User: The target is bacterial aspartate-ammonia lyase.

Target sequence: MGTTGEYYVCAELCKRGYLALLTPKNNPLFDVVATSIDGSRSVSIQVKTRSIQNAQGWKLGTDISKGFAPSGLFVVLVNLKENGLPEFYIYEYRVLSERVSQVYEEFINKPKRDGTPRKEVGFRWFDEVSFNENDHSRKNNWHPIIQVLERA

Starting binder: NREELRLAVDYFIAALLETGIEEAEKAAVRIYRRVGFDPAPPLRAALRAAPDNPRARRILRRYLREQ

Predicted structure:
């Protein structure tokens, strides 16, 4: 499931003139490394894939909202489509972390329909129903990654 | 879903081969082996449609040799 999105991310970067490789299976931090053709610049990418059958969006761990925010790490959210190529939303890790925290705070601070407080959960959902204008503008926008790979 | 993975892998291999980099052919073989897909059927189909496709012929030869 997740590997499917990783191959699509690699393909999109290769189509744009970069080398992209899957990391070894034991890498706990990121799934893809992309480099400029001459190898002088690189980015590390986590890939989170939403399957066609998943109506709840991307399921993320709690570390996305409260963990370390390393510079140079990106997250690509992949929305697999039944017909056609996937949709991609490209984020710097720190930006996605802040967005997911905002969405979670809104969720956890809104009472249930019966008036009782919501309980803490061990994961974070992020879904298109929560997208703001900036989130929508990230659709298929590889510029944040390309800018790093092209800087002198 | 294995069929979804197959489509993604085929798409990536096509993008790799369009780079024209010699190492892309070796990488294509390693990727197919990593995921457990047999590339021979699609490569043979491509050769039937365009018998003079040297890239498809080289990749198929490399894959069969390294089995």
């Amino acid at each position: 499931m997740g590997t499917t999105g990783e191959y699509y991310v690699c393909a999109e970067l290769c189509k744009r003139g970069y080398l992209a490789l899957l990391t070894p299976k034991n890498n706990p931090l990121f799934d893809v490394v992309a480099t400029s053709i001459d190898g002088s610049r690189s980015v590390s990418i986590q890939v989170k894939t939403r399957s066609i059958q998943n109506a709840q969006g991307w399921k993320l761990g709690t570390d996305i909202s409260k963990g370390f925010a390393p510079s140079g790490l990106f997250v690509v959210l992949v929305n697999l489509k039944e017909n056609g190529l996937p949709e991609f939303y490209i984020y710097e890790y720190r930006v996605l972390s802040e967005r997911v925290s905002q969405v979670y705070e809104e969720f956890i601070n809104k009472p249930k329909r019966d008036g009782t407080p919501r309980k803490e959960v061990g994961f974070r959902w992020f879904d298109e129903v929560s997208f703001n204008e900036n989130d929508h503008s990230r659709k298929n926008n590889w510029h944040p990654i390309i800018q790093v790979l092209e800087r002198a | 879903n294995r069929e979804e993975l197959r489509l993604a892998v085929d798409y990536f291999i096509a993008a790799l081969l369009e780079t024209g980099i010699e190492e892309a052919e070796k990488a294509a073989v390693r990727i197919y082996r990593r995921v457990g897909f047999d590339p021979a059927p699609p490569l043979r189909a491509a050769l039937r449609a365009a018998p003079d496709n040297p890239r498809a012929r080289r990749i198929l030869r490399r894959y069969l040799r390294e089995q």

Model: Every structure and outcome here is a computed prediction, and nothing is measured in a lab.

User: What does the binder substitution Y11→G do?

Model: It is predicted to bind far worse. On helix 1, binder Y11 lies against target Y8, A11, K15 and L85 and hydrogen-bonds to target E12. Glycine can supply neither the ring nor the hydroxyl, which probably explains why the variant has no reliable placement. The starting design remains the incumbent, the best so far and the basis for the next variant.

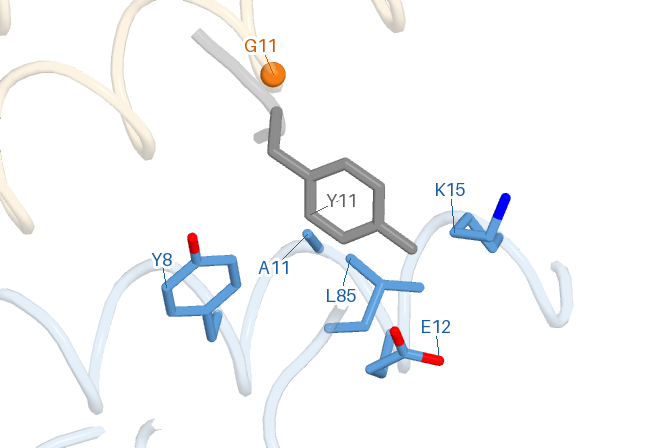
Y11→G overlaid on the incumbent's pose near target Y8, E12 and K15, with the old side chain gray, the new one orange and target residues blue. Each close-up shows one of several predicted models, with close polar atoms joined by dashes; the description keeps to bonds found in a majority of the models.

User: What about L7→K with A8→H?

Model: The pair is a large predicted loss. Binder L7 only grazes target Y8, while binder A8 nestles against target T4 and Y8. No convincing complex emerges afterward. Histidine may be too bulky there, though its effect cannot be separated from the lysine's.

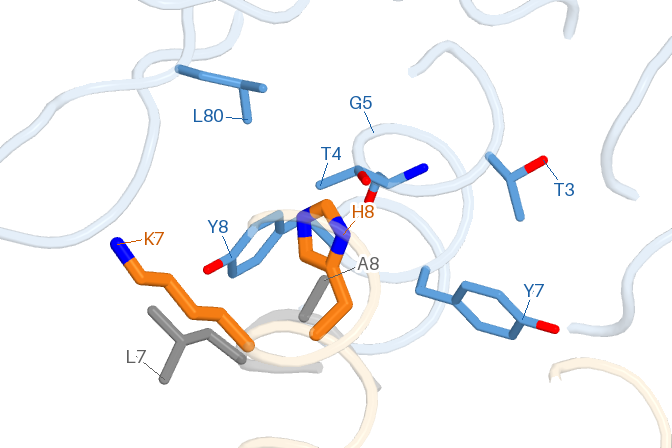
L7→K and A8→H overlaid on the incumbent's pose near target T4, Y7 and Y8.

User: And A8→M alone?

Model: It is predicted to be very damaging, leaving the binder's position uncertain. The space beside target T4 and Y8 seems to fit alanine's methyl group and little more, which would also account for the histidine result.

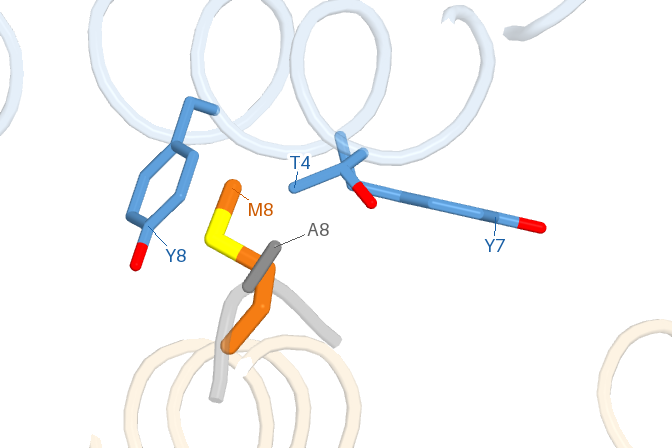
A8→M overlaid on the incumbent's pose beside target T4, Y7 and Y8.

User: How does A27→I on helix 2 fare?

Model: It is predicted to bind better, and this variant becomes the incumbent. Alanine makes no lasting contact, whereas isoleucine just reaches target L21. A longer nonpolar side chain may help cover that leucine, although the contact is faint.

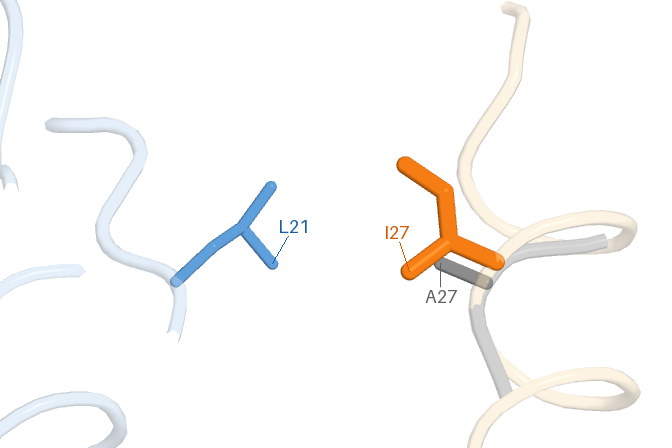
A27→I beside target L21.

User: What happens with F12→D and A15→L?

Model: Predicted binding is far worse, with no dependable pose. In the incumbent, binder F12 covers target Y7, C10 and A11, and binder A15 also meets target A11. Burying a charge on this largely nonpolar patch is probably costly, and leucine may add crowding.

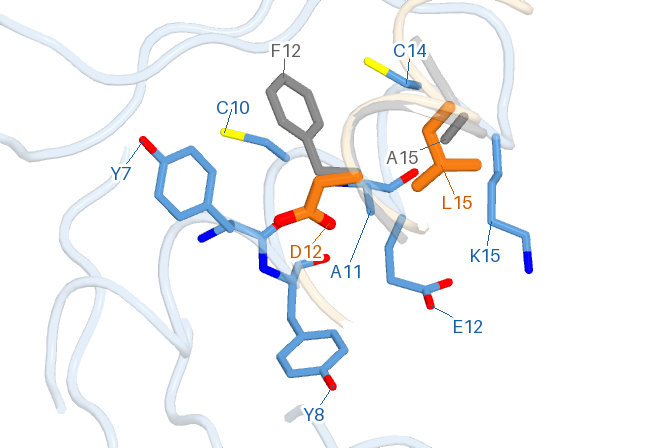
F12→D and A15→L overlaid on the incumbent's pose near target Y7, C10 and A11.

User: And L5→Y, F12→E and L16→M together?

Model: They bring a large predicted loss. Binder L5 normally rests on target T3 and Y7, and binder L16 brushes target C14 and L19, but this variant cannot be placed with confidence. Another acid replacing the binder's F12 ring is a plausible cause, though it is not isolated.

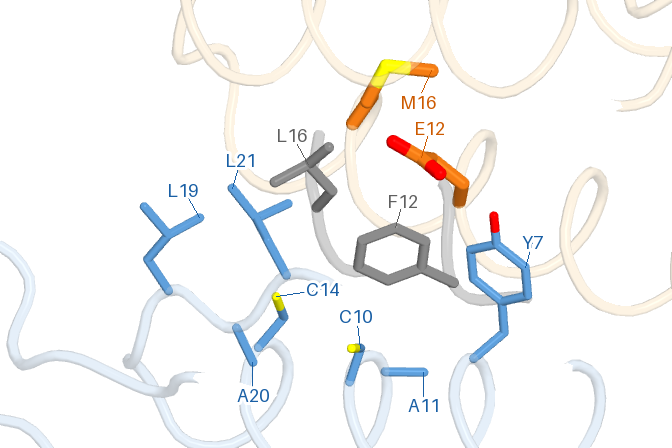
F12→E and L16→M overlaid on the incumbent's pose near target Y7, C10, C14 and L19.

User: What does L5→S do?

Model: It is predicted to bind worse. Leucine's packing against target T3 and Y7 gives way to a glancing contact with target T4. Serine is probably too short and polar to cover the tyrosine ring.

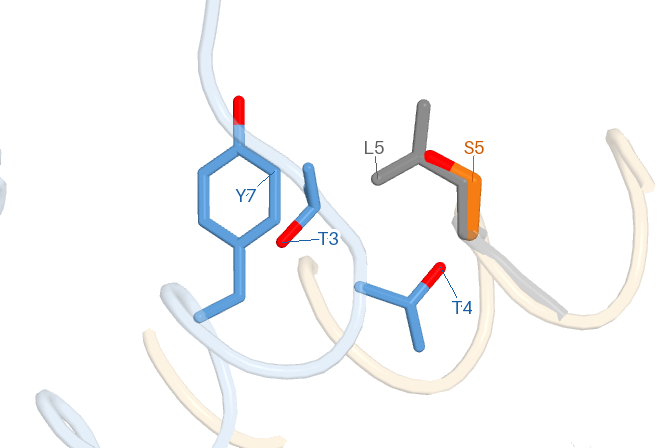
L5→S beside target T3, T4 and Y7.

User: How about F12→Y with I31→V?

Model: This is a predicted gain, and both substitutions join A27→I in the incumbent. Binder Y12 keeps the ring's contacts with target Y7, C10 and A11, adds target C14, and hydrogen-bonds to the backbone of target A20. Binder V31 meets target Y7 just as isoleucine does. Elsewhere, binder L16, I27 and R34 now settle against target C14, L21 and L22, respectively. The added hydroxyl is an appealing explanation, but valine may contribute too.

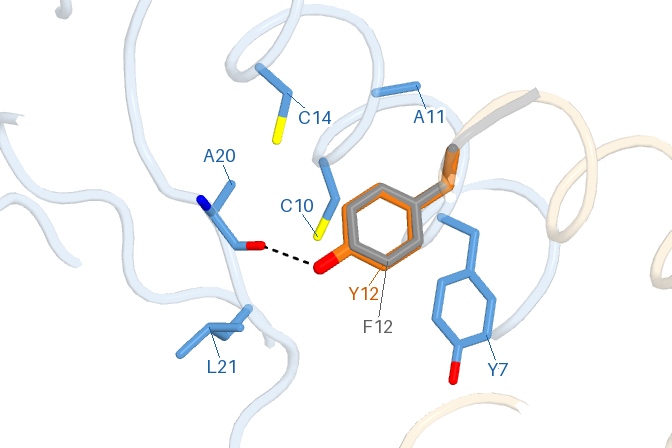
F12→Y among target Y7, C10, A11, C14 and A20.

User: What comes of L7→S, Y12→R and R34→Q?

Model: The combination is predicted to be highly damaging and yields no trustworthy pose. Besides the binder's Y12 ring, it removes R34 on helix 2, which lies along target L22 and K25 and hydrogen-bonds to the backbone of target T23. Either loss could matter more than that of binder L7, which hardly meets the target.

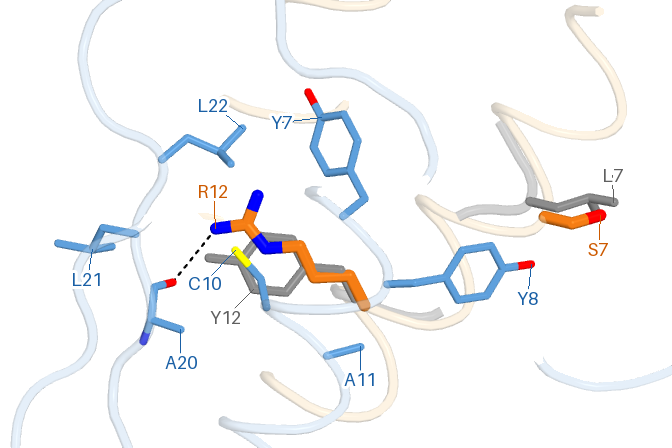
Y12→R and L7→S near target Y7, Y8, C10 and A20.

User: And L5→A with Y12→R and R34→Q?

Model: This variant is also predicted to bind far worse, and its placement is unresolved. Alanine shortens the side chain covering target T3 and Y7, so three contact points change at once and the blame cannot be divided.

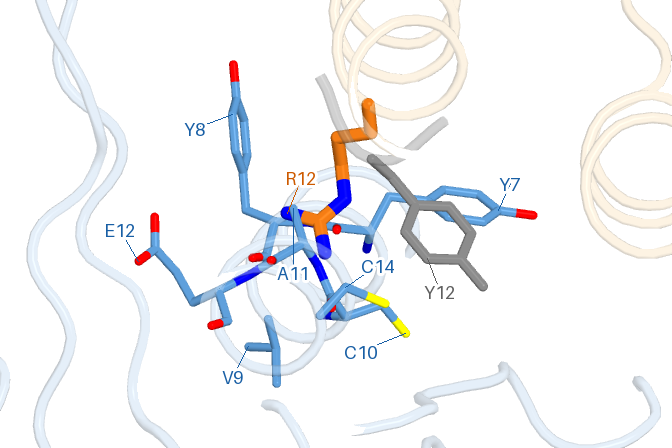
Y12→R overlaid on the incumbent's pose near target Y7, C10, A11 and C14.

User: What does Y12→R do by itself?

Model: Even alone, it is a large predicted loss. Arginine still meets target Y7, C10 and A11 and bonds to the backbone of target A20. However, target C14 loses contact with binder positions 12, 16 and 19, and binder Y11 no longer lies against target K15. New packing of binder E4, Y11 and A15 against target I52, E12 and K15, respectively, does not compensate. The hydrogen bond is apparently insufficient without a neutral aromatic ring.

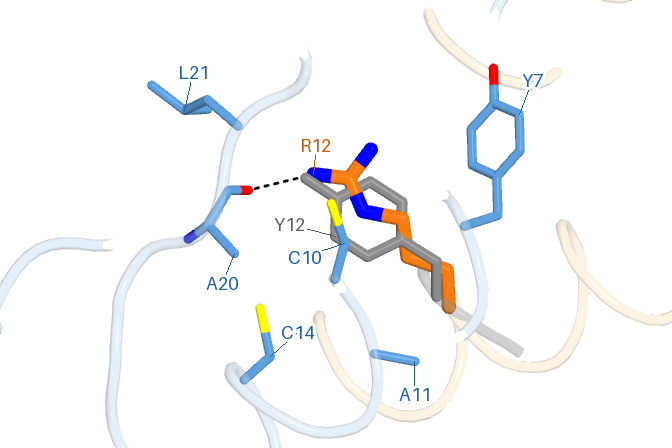
Y12→R among target Y7, C10, A11, C14 and A20.

User: What about L7→D, Y12→R and L16→M?

Model: Binding is predicted to be much worse, with no clear docking arrangement. Binder L7's light touch on target Y8 and binder L16's packing on target C14 are both at stake. Since Y12→R is so costly alone, this says little about the other two substitutions.

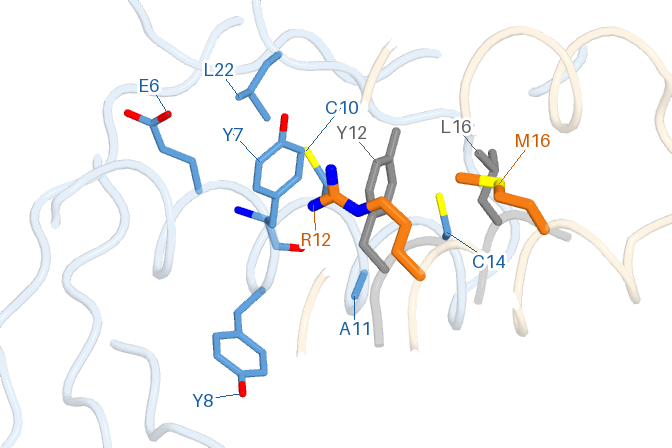
Y12→R and L16→M overlaid on the incumbent's pose near target Y7, C10 and C14.

User: How do L5→F and Y12→L fare?

Model: Together they are predicted to be very damaging. Binder F5 retains the contacts with target T3 and Y7. Binder L12 keeps target Y7, C10 and A11 but loses C14 and the bond to A20, while binder I21 parts from target L19. Nonpolar character alone may not replace tyrosine's reach and hydroxyl, though phenylalanine could share the blame.

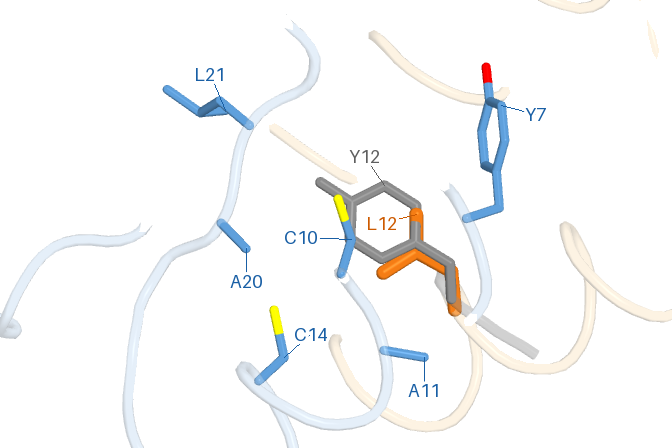
Y12→L among target Y7, C10, A11, C14 and A20.

User: What does A8→M do on the present incumbent?

Model: It again gives a large predicted loss and no credible pose. The substitutions adopted since the start seem to open no extra room beside target T4 and Y8.

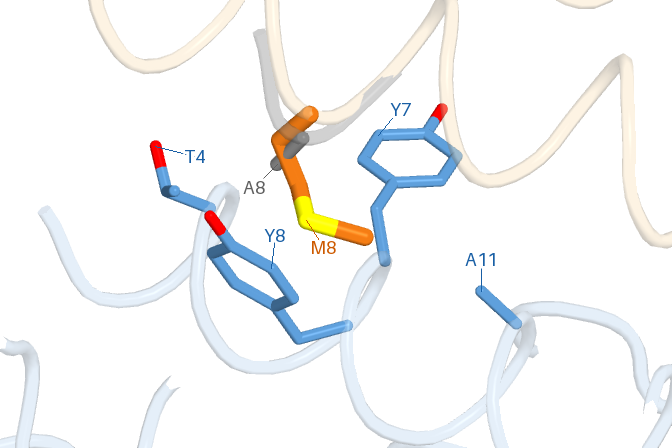
A8→M beside target T4, Y7, Y8 and A11.

User: And Y12→L, A15→R and I21→F?

Model: This variant is predicted to bind worse. Leucine again gives up target C14 and the bond to target A20. Binder R15 reaches beyond target A11 to C14 and K15, while binder Y11 loses its packing and a hydrogen bond with that lysine. In the binder's loop, F21 keeps the contacts with target L19 and I37, and binder I27 gains target L19. The added contacts may soften the loss relative to the other Y12→L variant, but that one also differs at position 5.

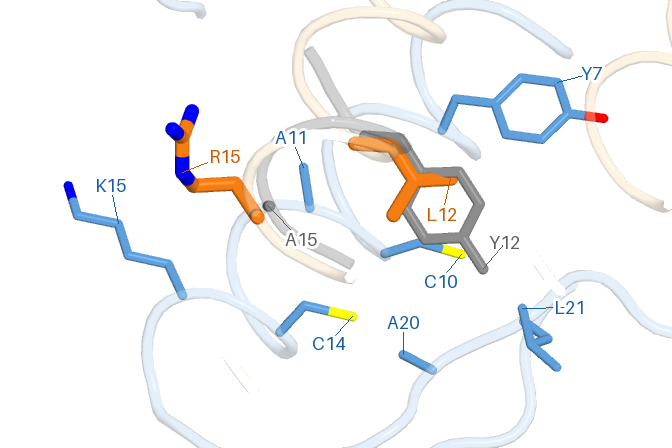
Y12→L and A15→R near target Y7, A11, C14 and K15.

User: What happens when Y12→R is paired with I21→N?

Model: The result is a large predicted loss, and the binder finds no well-defined place on the target. In the incumbent, binder I21 rests against target L19 and I37, nonpolar neighbors that probably suit asparagine poorly. Still, replacing the binder's Y12 ring with arginine is very costly by itself, so the asparagine's share is unknown.

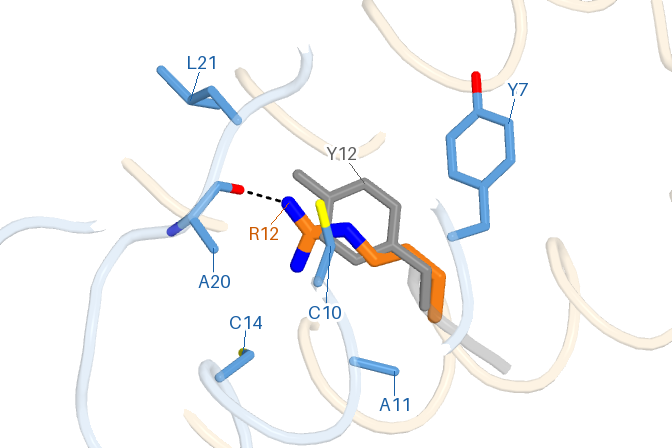
Y12→R near target Y7, C10, A11, C14 and A20.

User: What about L7→P, K26→E and P54→E?

Model: The trio is predicted to be advantageous and is carried into the incumbent. Binder P7 skims target Y8 as leucine does, and binder positions 26 and 54, on helices 2 and 4, make no persistent target contact before or after. Binder Y11 even loses its hydrogen bond to target K15. The contacts do not explain this gain, and no single substitution can take the credit.

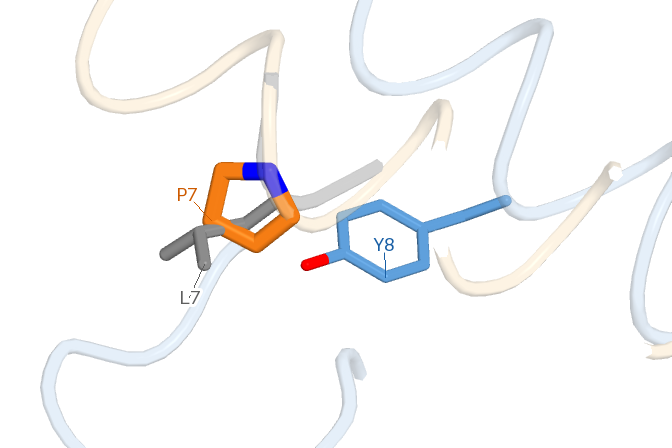
L7→P beside target Y8.

User: Which design is best overall?

Model: It is that last variant, which carries L7→P, F12→Y, K26→E, A27→I, I31→V and P54→E and is predicted to bind far better than the start.

Final sequence: NREELRPAVDYYIAALLETGIEEAEEIAVRVYRRVGFDPAPPLRAALRAAPDNERARRILRRYLREQ

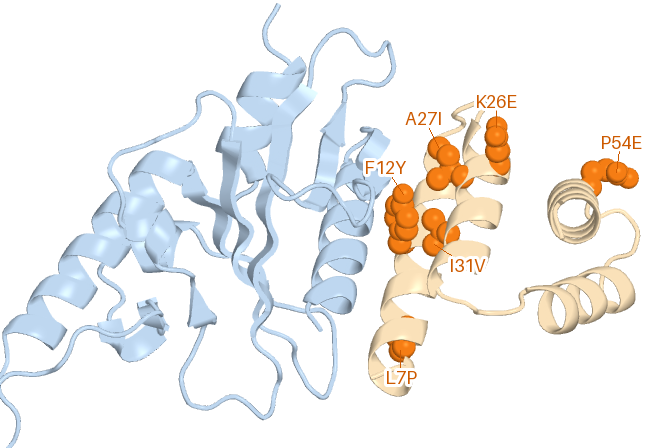
The final complex, with the target pale blue, the binder pale orange and side chains that differ from the start as orange spheres.

User: What does this target want from a binder?

Model: The predictions favor two tyrosines on binder helix 1, each combining ring packing with a hydrogen bond: Y11 to target E12, and Y12 to the backbone of target A20. Beside them, they favor a nonpolar side chain such as leucine at binder position 5, over target Y7, and a small one such as alanine at binder position 8.

Around this core, the modelled interface is mostly nonpolar. Binder V9, V31 and V35 meet target Y7, binder A15 meets target A11, binder L16 and T19 cover target C14, and binder I21 and I27 reach the target strand bearing L19 and L21. Binder R34 adds a bond to the backbone of target T23. Of these, only I27 is supported by a single substitution.

The predictions argue against stripping the side chain from binder position 11, adding bulk at 8 or placing a small polar residue at 5. At binder position 12, every variant with a charged residue or leucine is a predicted loss, so the aromatic ring appears worth keeping.